Student: A phenylalanine stands out on the helical face of our target, a DnaA N-terminal domain-containing protein from Actinomycetota. The binder is a nanobody, numbered sequentially along its chain rather than by an antibody scheme.

The target sequence is: MELQEIRNRWNEVLDAVLEVDRVSWLSFFDARLAEFDGTVLTLDFSDARKLSSSHEFSQVRINQHQILTQAIYKVFNIEVRIAEQ

The starting binder is: EVQLVESGGGLVQPGGSLRLSCTTSTSSFGRMLLGWYRQAPGKQRELVASIAPLDYTVYADSMKGRFTISRDNARNTVFLEMNNLTTEDTAVYYCNALVRGWNGDLESYWGQGTQVTVSS

Tutor: That phenylalanine is the target's F29, and the binder's L33, L98 and L106 rest against it. CDR2 covers the target's L18, R22, V23, W25 and L26, while CDR3 reaches toward its Q4, W10 and N11. Every structure and binding effect here comes from computation, not measurement.

Student: The binder's R100, in CDR3, lies against the target's W10 and N11 and hydrogen-bonds to the backbone of F29 and A31. If we make R100->Y, do we lose predicted affinity?

Tutor: Yes, it falls. The variant has no reliable modelled pose, so contacts cannot say why. The starting design remains the baseline, our best so far.

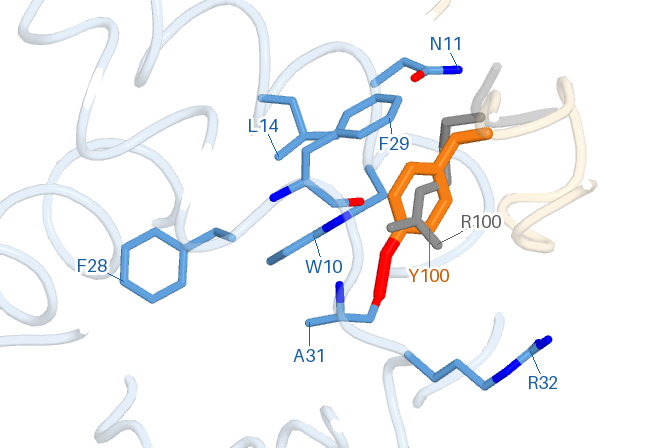
R100->Y near the target's W10, N11, F29 and A31, with the old side chain gray, the new one orange and target residues blue. These views use one predicted model apiece and draw its polar contacts as dashes; the description keeps to bonds found in a majority of the models.

Student: L106, also in CDR3, touches the target's F29 and D30. Should the L106->M variant bind worse than the baseline?

Tutor: No, it should bind about the same. Methionine meets the same residues, probably because it is similarly greasy and flexible enough to fit. Leucine stays.

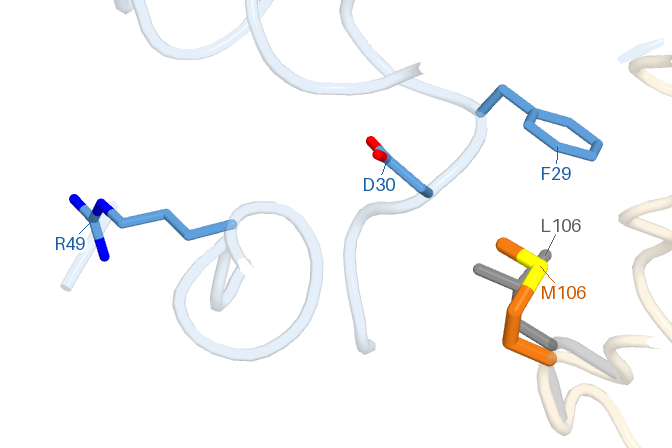
L106->M beside the target's F29, D30 and R49.

Student: W102 in CDR3 only grazes the target's N8. Is the W102->S variant predicted to bind less well?

Tutor: No, it is predicted to bind better, and becomes the baseline. Serine also just brushes N8, so contacts don't explain the gain. Perhaps the loop settles more easily without a bulky ring that has little to rest on.

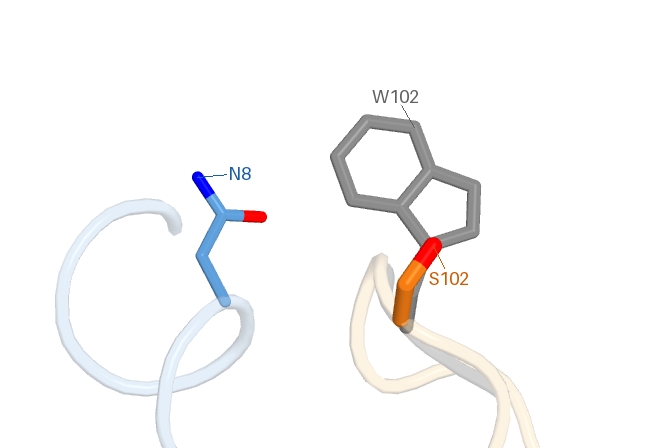
W102->S near the target's N8.

Student: D55 in CDR2 hardly reaches the target's R22. Tell me whether D55->E gains or loses predicted affinity.

Tutor: Neither, so we keep aspartate. Glutamate carries the same charge farther out, yet its contact with R22 is just as marginal.

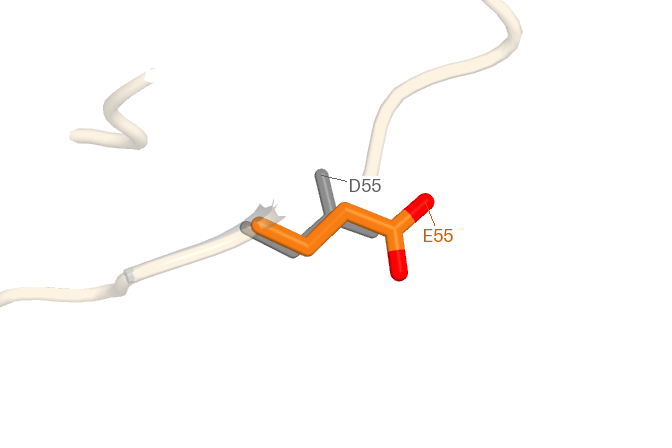
D55->E, with no target residue close enough to draw.

Student: Its neighbor Y56 lies against the target's R22, V23 and L26. What is the expected outcome of Y56->Q?

Tutor: Probably diminished binding, so tyrosine stays. Glutamine retains R22 but loses V23 and L26. A slim, polar side chain seems a poor cover for that nonpolar patch.

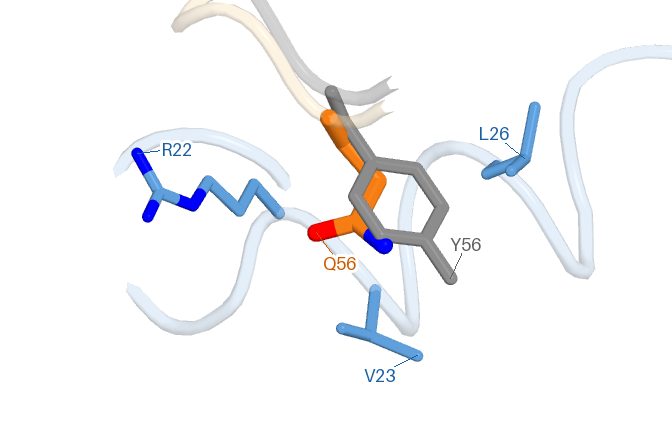
Y56->Q opposite the target's R22, V23 and L26.

Student: Back to D55, at the fringe of the target's R22. If we make D55->Y, does modelled affinity drop?

Tutor: Yes, it drops, and the swap is discarded. Tyrosine scarcely touches R22 either, so the contacts offer no explanation. It may simply leave a large ring exposed.

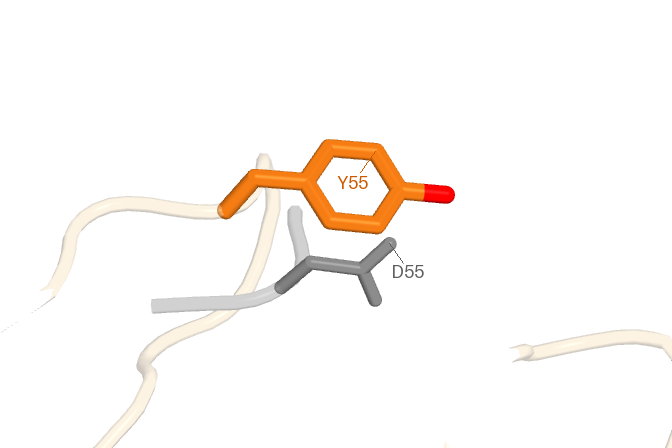
D55->Y, with no target residue within drawing range.

Student: Y56 still spans the target's R22, V23 and L26. In deciding what to keep, should we expect Y56->I to bind worse than the baseline?

Tutor: Yes, we should expect worse. Isoleucine holds R22 and L26 but misses V23. The binder's L33, A52 and P53 also lose contact with the target's L26, W25 and L18, respectively. Being hydrophobic is apparently not enough; tyrosine's broad ring may help seat the whole loop, and we retain it.

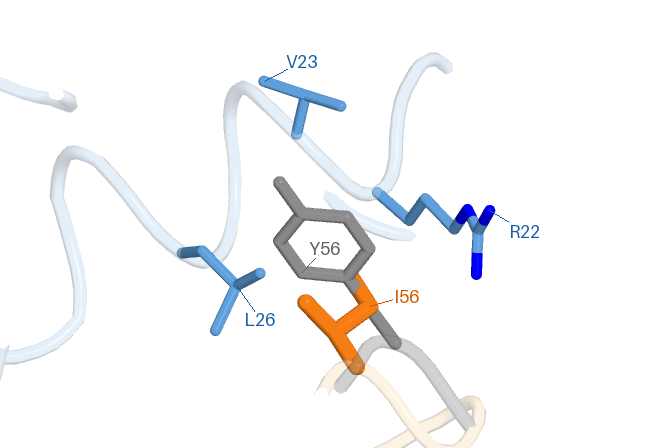
Y56->I facing the target's R22, V23 and L26.

Student: In the baseline with S102, R100 contacts the target's W10, N11 and F29. Its backbone hydrogen-bonds to N11, and it bonds to the backbone of F29 and A31. Does R100->Y bind less well here, by prediction?

Tutor: No, the prediction is better binding, and we adopt it. Tyrosine preserves those hydrogen bonds and nestles against W10, L14 and F29, a nonpolar group that plausibly suits a ring. The same swap fared worse alongside W102, so its value appears to depend on the rest of the loop.

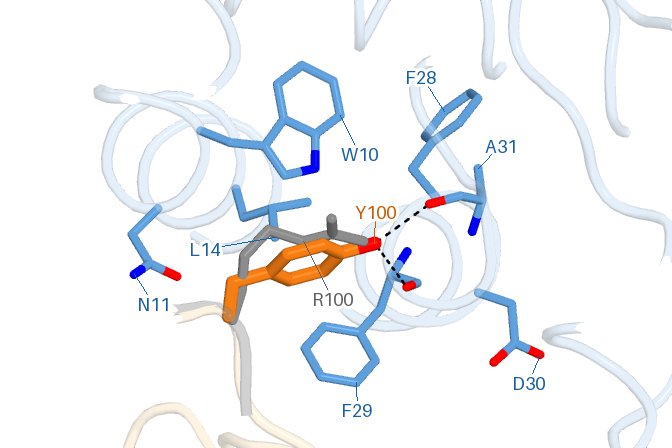
R100->Y among the target's W10, N11, L14, F29 and A31.

Student: So Y100 now touches the target's W10, L14 and F29, with hydrogen bonds to N11, F29 and A31. Tell me whether Y100->P gains or loses computed affinity.

Tutor: It loses a great deal, and no trustworthy pose emerges. Proline lacks both the aromatic ring and a backbone NH, and it constrains the loop; any of these could be responsible. Y100 stays.

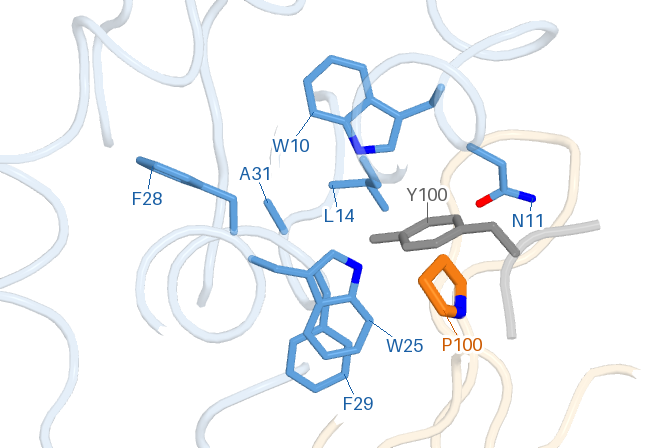
Y100->P near the target's W10, N11, L14 and F29.

Student: L106 rests on the target's F29 in this baseline. What is the expected outcome of L106->I?

Tutor: Probably much weaker binding, so we reject it. Isoleucine touches D30 instead of F29. The binder's Y100 loses its packing and hydrogen bond with F29, and its N103 lets go of the target's Q4. A new bond from the binder's S50 to the target's H55 does not compensate. Unlike leucine and methionine, isoleucine branches right beside the backbone, which may displace CDR3.

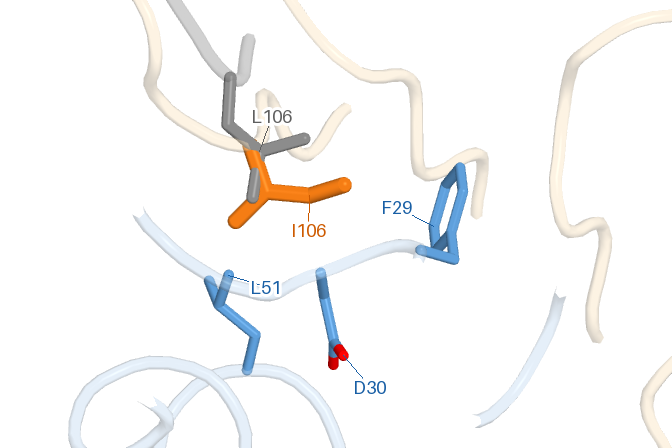
L106->I near the target's F29, D30 and L51.

Student: In CDR3, L98 touches the target's F29, and D105 forms a salt bridge with its R7. If we make L98->V and D105->T together, do we lose predicted affinity?

Tutor: Yes, it falls sharply, and neither swap is kept. Valine still reaches F29, but threonine has no lasting target contact. The missing salt bridge is a plausible cause, though the shorter valine could share the blame.

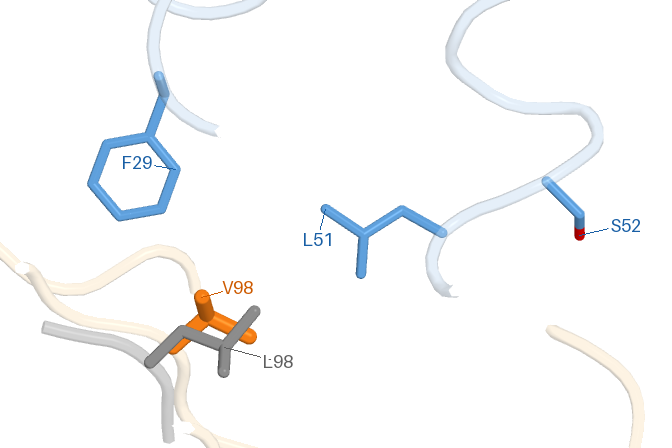
L98->V beside the target's F29, L51 and S52.

Student: Take L98 alone, again against the target's F29. Should the L98->Q variant bind worse than the baseline?

Tutor: No, it should bind better, and it is our new baseline. Glutamine stays against F29 and adds a hydrogen bond to the target's R49, while the binder's L54 gains contact with R22. The position seems to reward a side chain that can pack with its stem and bond with its tip.

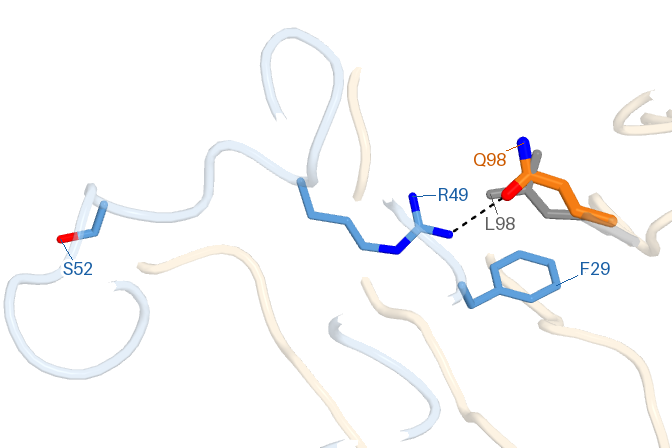
L98->Q beside the target's F29, R49 and S52.

Student: L54 in CDR2 touches the target's L18 and R22, and its backbone hydrogen-bonds to R22. S108 in CDR3 has no stable contact. Is the variant with L54->G and S108->D predicted to bind less well?

Tutor: No, its predicted binding improves, and both swaps carry forward. Glycine gives up the packing but keeps the backbone bond, and D108 makes no lasting contact. The binder's Y100 gains a hydrogen bond to the target's R32. A small shift in seating might explain this, but we cannot credit either swap individually.

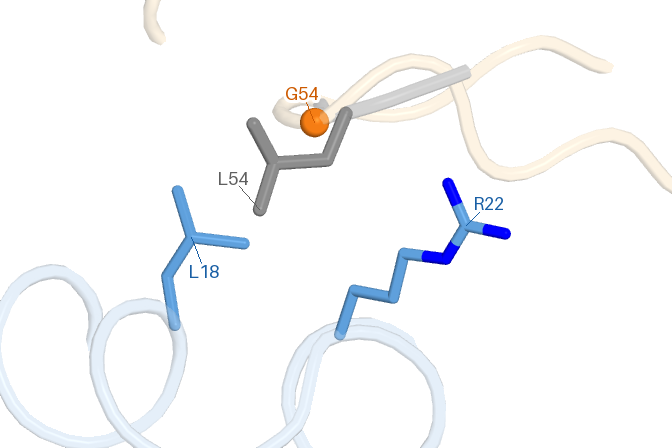
L54->G next to the target's L18 and R22.

Student: V99 in CDR3 only skims the target's F29, while L106 packs against it. Tell me whether V99->I with L106->Y gains or loses modelled affinity.

Tutor: It loses affinity, and the baseline stands. Isoleucine brushes N11 and F29. Tyrosine touches F29 and D30 and hydrogen-bonds to D30 and the R49 backbone, but the pose moves. The binder's S102, G104 and D105 find new contacts with the target's Q4, L33 and R32, respectively. Meanwhile the binder's Y100, N103 and G104 lose their bonds to R32, Q4 and R7. The new contacts apparently do not repay the rearrangement, whichever swap drives it.

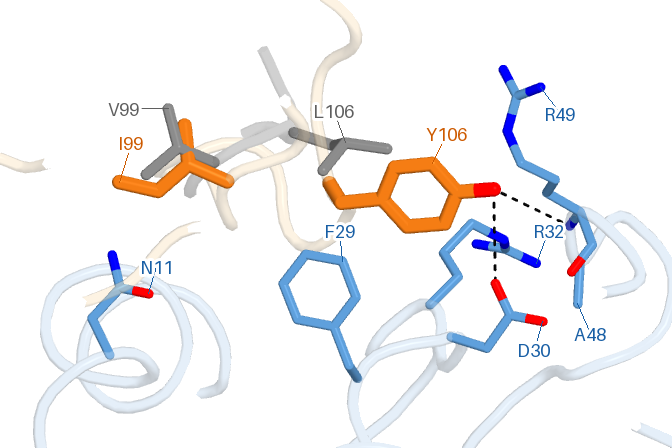
L106->Y and V99->I near the target's N11, F29, D30, R32 and R49.

Student: The backbone of G104, in CDR3, hydrogen-bonds to the target's R7. What is the expected outcome of G104->E?

Tutor: Probably greatly diminished binding, so glycine stays. Glutamate forms no steady contact, even with R7. The binder's Y100 loses its packing on F29 and its bonds to the F29 and A31 backbone. It picks up packing on N11, as L106 does on D30. The loop may need a backbone shape that glycine adopts most easily.

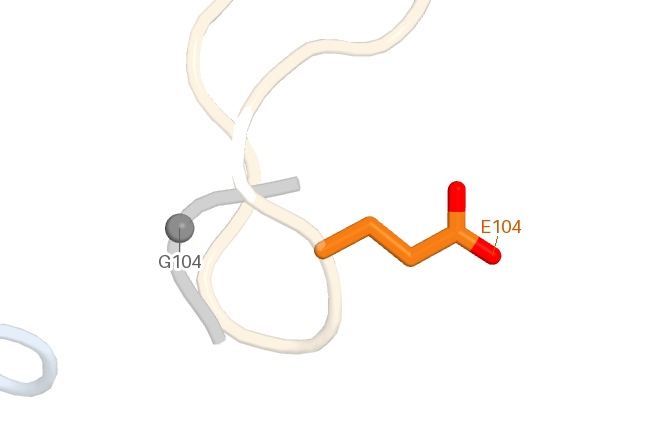
G104->E, with the old binder overlaid on the new pose and no target residue close enough to draw.

Student: D55 still makes only glancing contact with the target's R22. If we make D55->S, do we lose predicted affinity?

Tutor: No, it is about unchanged, and we leave D55 in place. Serine grazes R22 too, suggesting that the negative charge contributes little here.

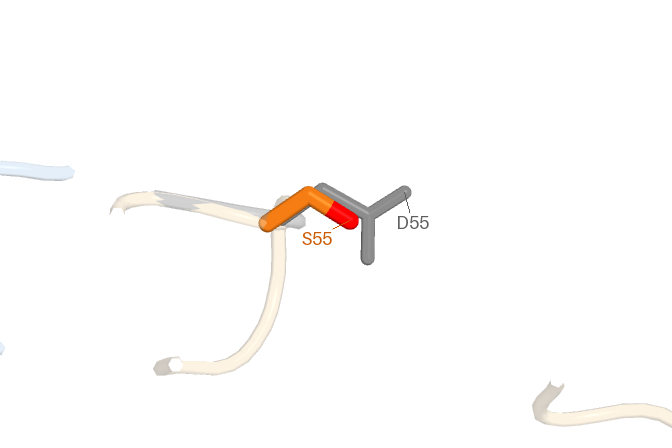
D55->S, with no target residue near enough to show.

Student: Y100 lies against the target's W10, L14 and F29 and hydrogen-bonds with N11, F29, A31 and R32. Should Y100->R bind worse than the baseline?

Tutor: Yes, it should bind worse. Arginine retains the F29 packing and the bonds to N11, F29 and A31, but loses W10, L14 and R32. The binder's D105 also loses its salt bridge to R7, while G104 switches to bonding with R7's backbone. In this version of the loop, tyrosine seems the better fit, and it stays.

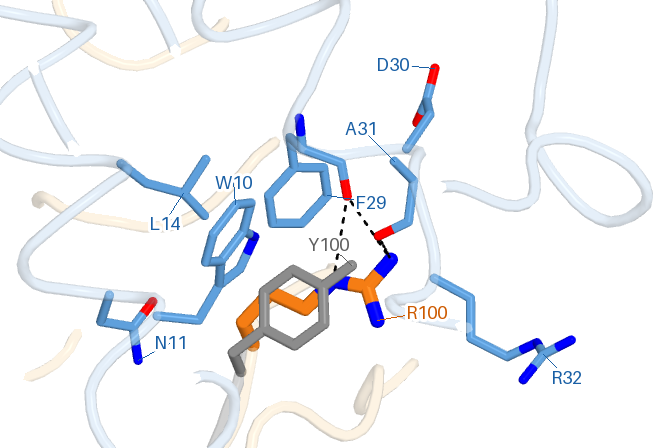
Y100->R among the target's W10, N11, L14, F29, A31 and R32.

Student: Which design is best overall?

Tutor: The one carrying L54->G, L98->Q, R100->Y, W102->S and S108->D. It has a confidently modelled interface and is predicted to bind far better than the start.

Its sequence is: EVQLVESGGGLVQPGGSLRLSCTTSTSSFGRMLLGWYRQAPGKQRELVASIAPGDYTVYADSMKGRFTISRDNARNTVFLEMNNLTTEDTAVYYCNAQVYGSNGDLEDYWGQGTQVTVSS

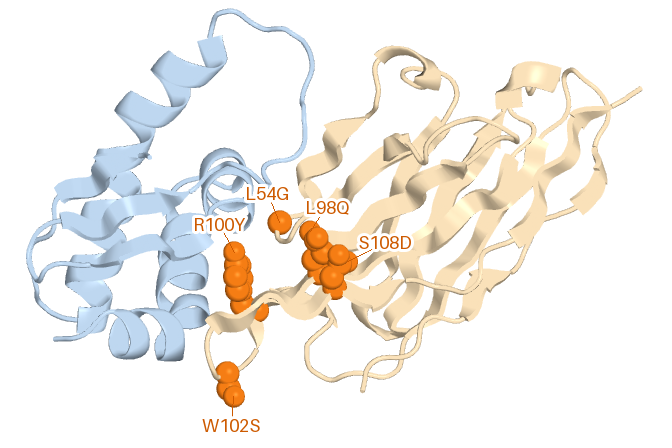
The final complex, with the target pale blue, the binder pale orange and side chains that differ from the start as orange spheres.

Student: What does this target want from a binder?

Tutor: The predictions favor surrounding its F29 with the binder's L33, Q98, Y100 and L106. They favor glutamine at 98, which also bonds to the target's R49, and leucine or methionine at 106. Tyrosine suits 100, reaching the target's W10 and L14, when serine occupies 102.

On the CDR2 side, they favor a broad ring at 56 over the target's R22, V23 and L26, with the binder's A52 and P53 against W25. Position 54 can bond through its backbone alone, and 55 accepts aspartate, glutamate or serine.

Polar contacts complete the modelled interface: the binder's R31 pairs with the target's D15, Y37 with R49, N103 with Q4, and G104 and D105 with R7.

The predictions argue against proline at 100, glutamate at 104, isoleucine at 106, tyrosine at 55, and glutamine or isoleucine at 56. They also disfavor V98 combined with T105, and I99 combined with Y106. Above all, they favor preserving the way CDR3 sits against the target's F29 and R7.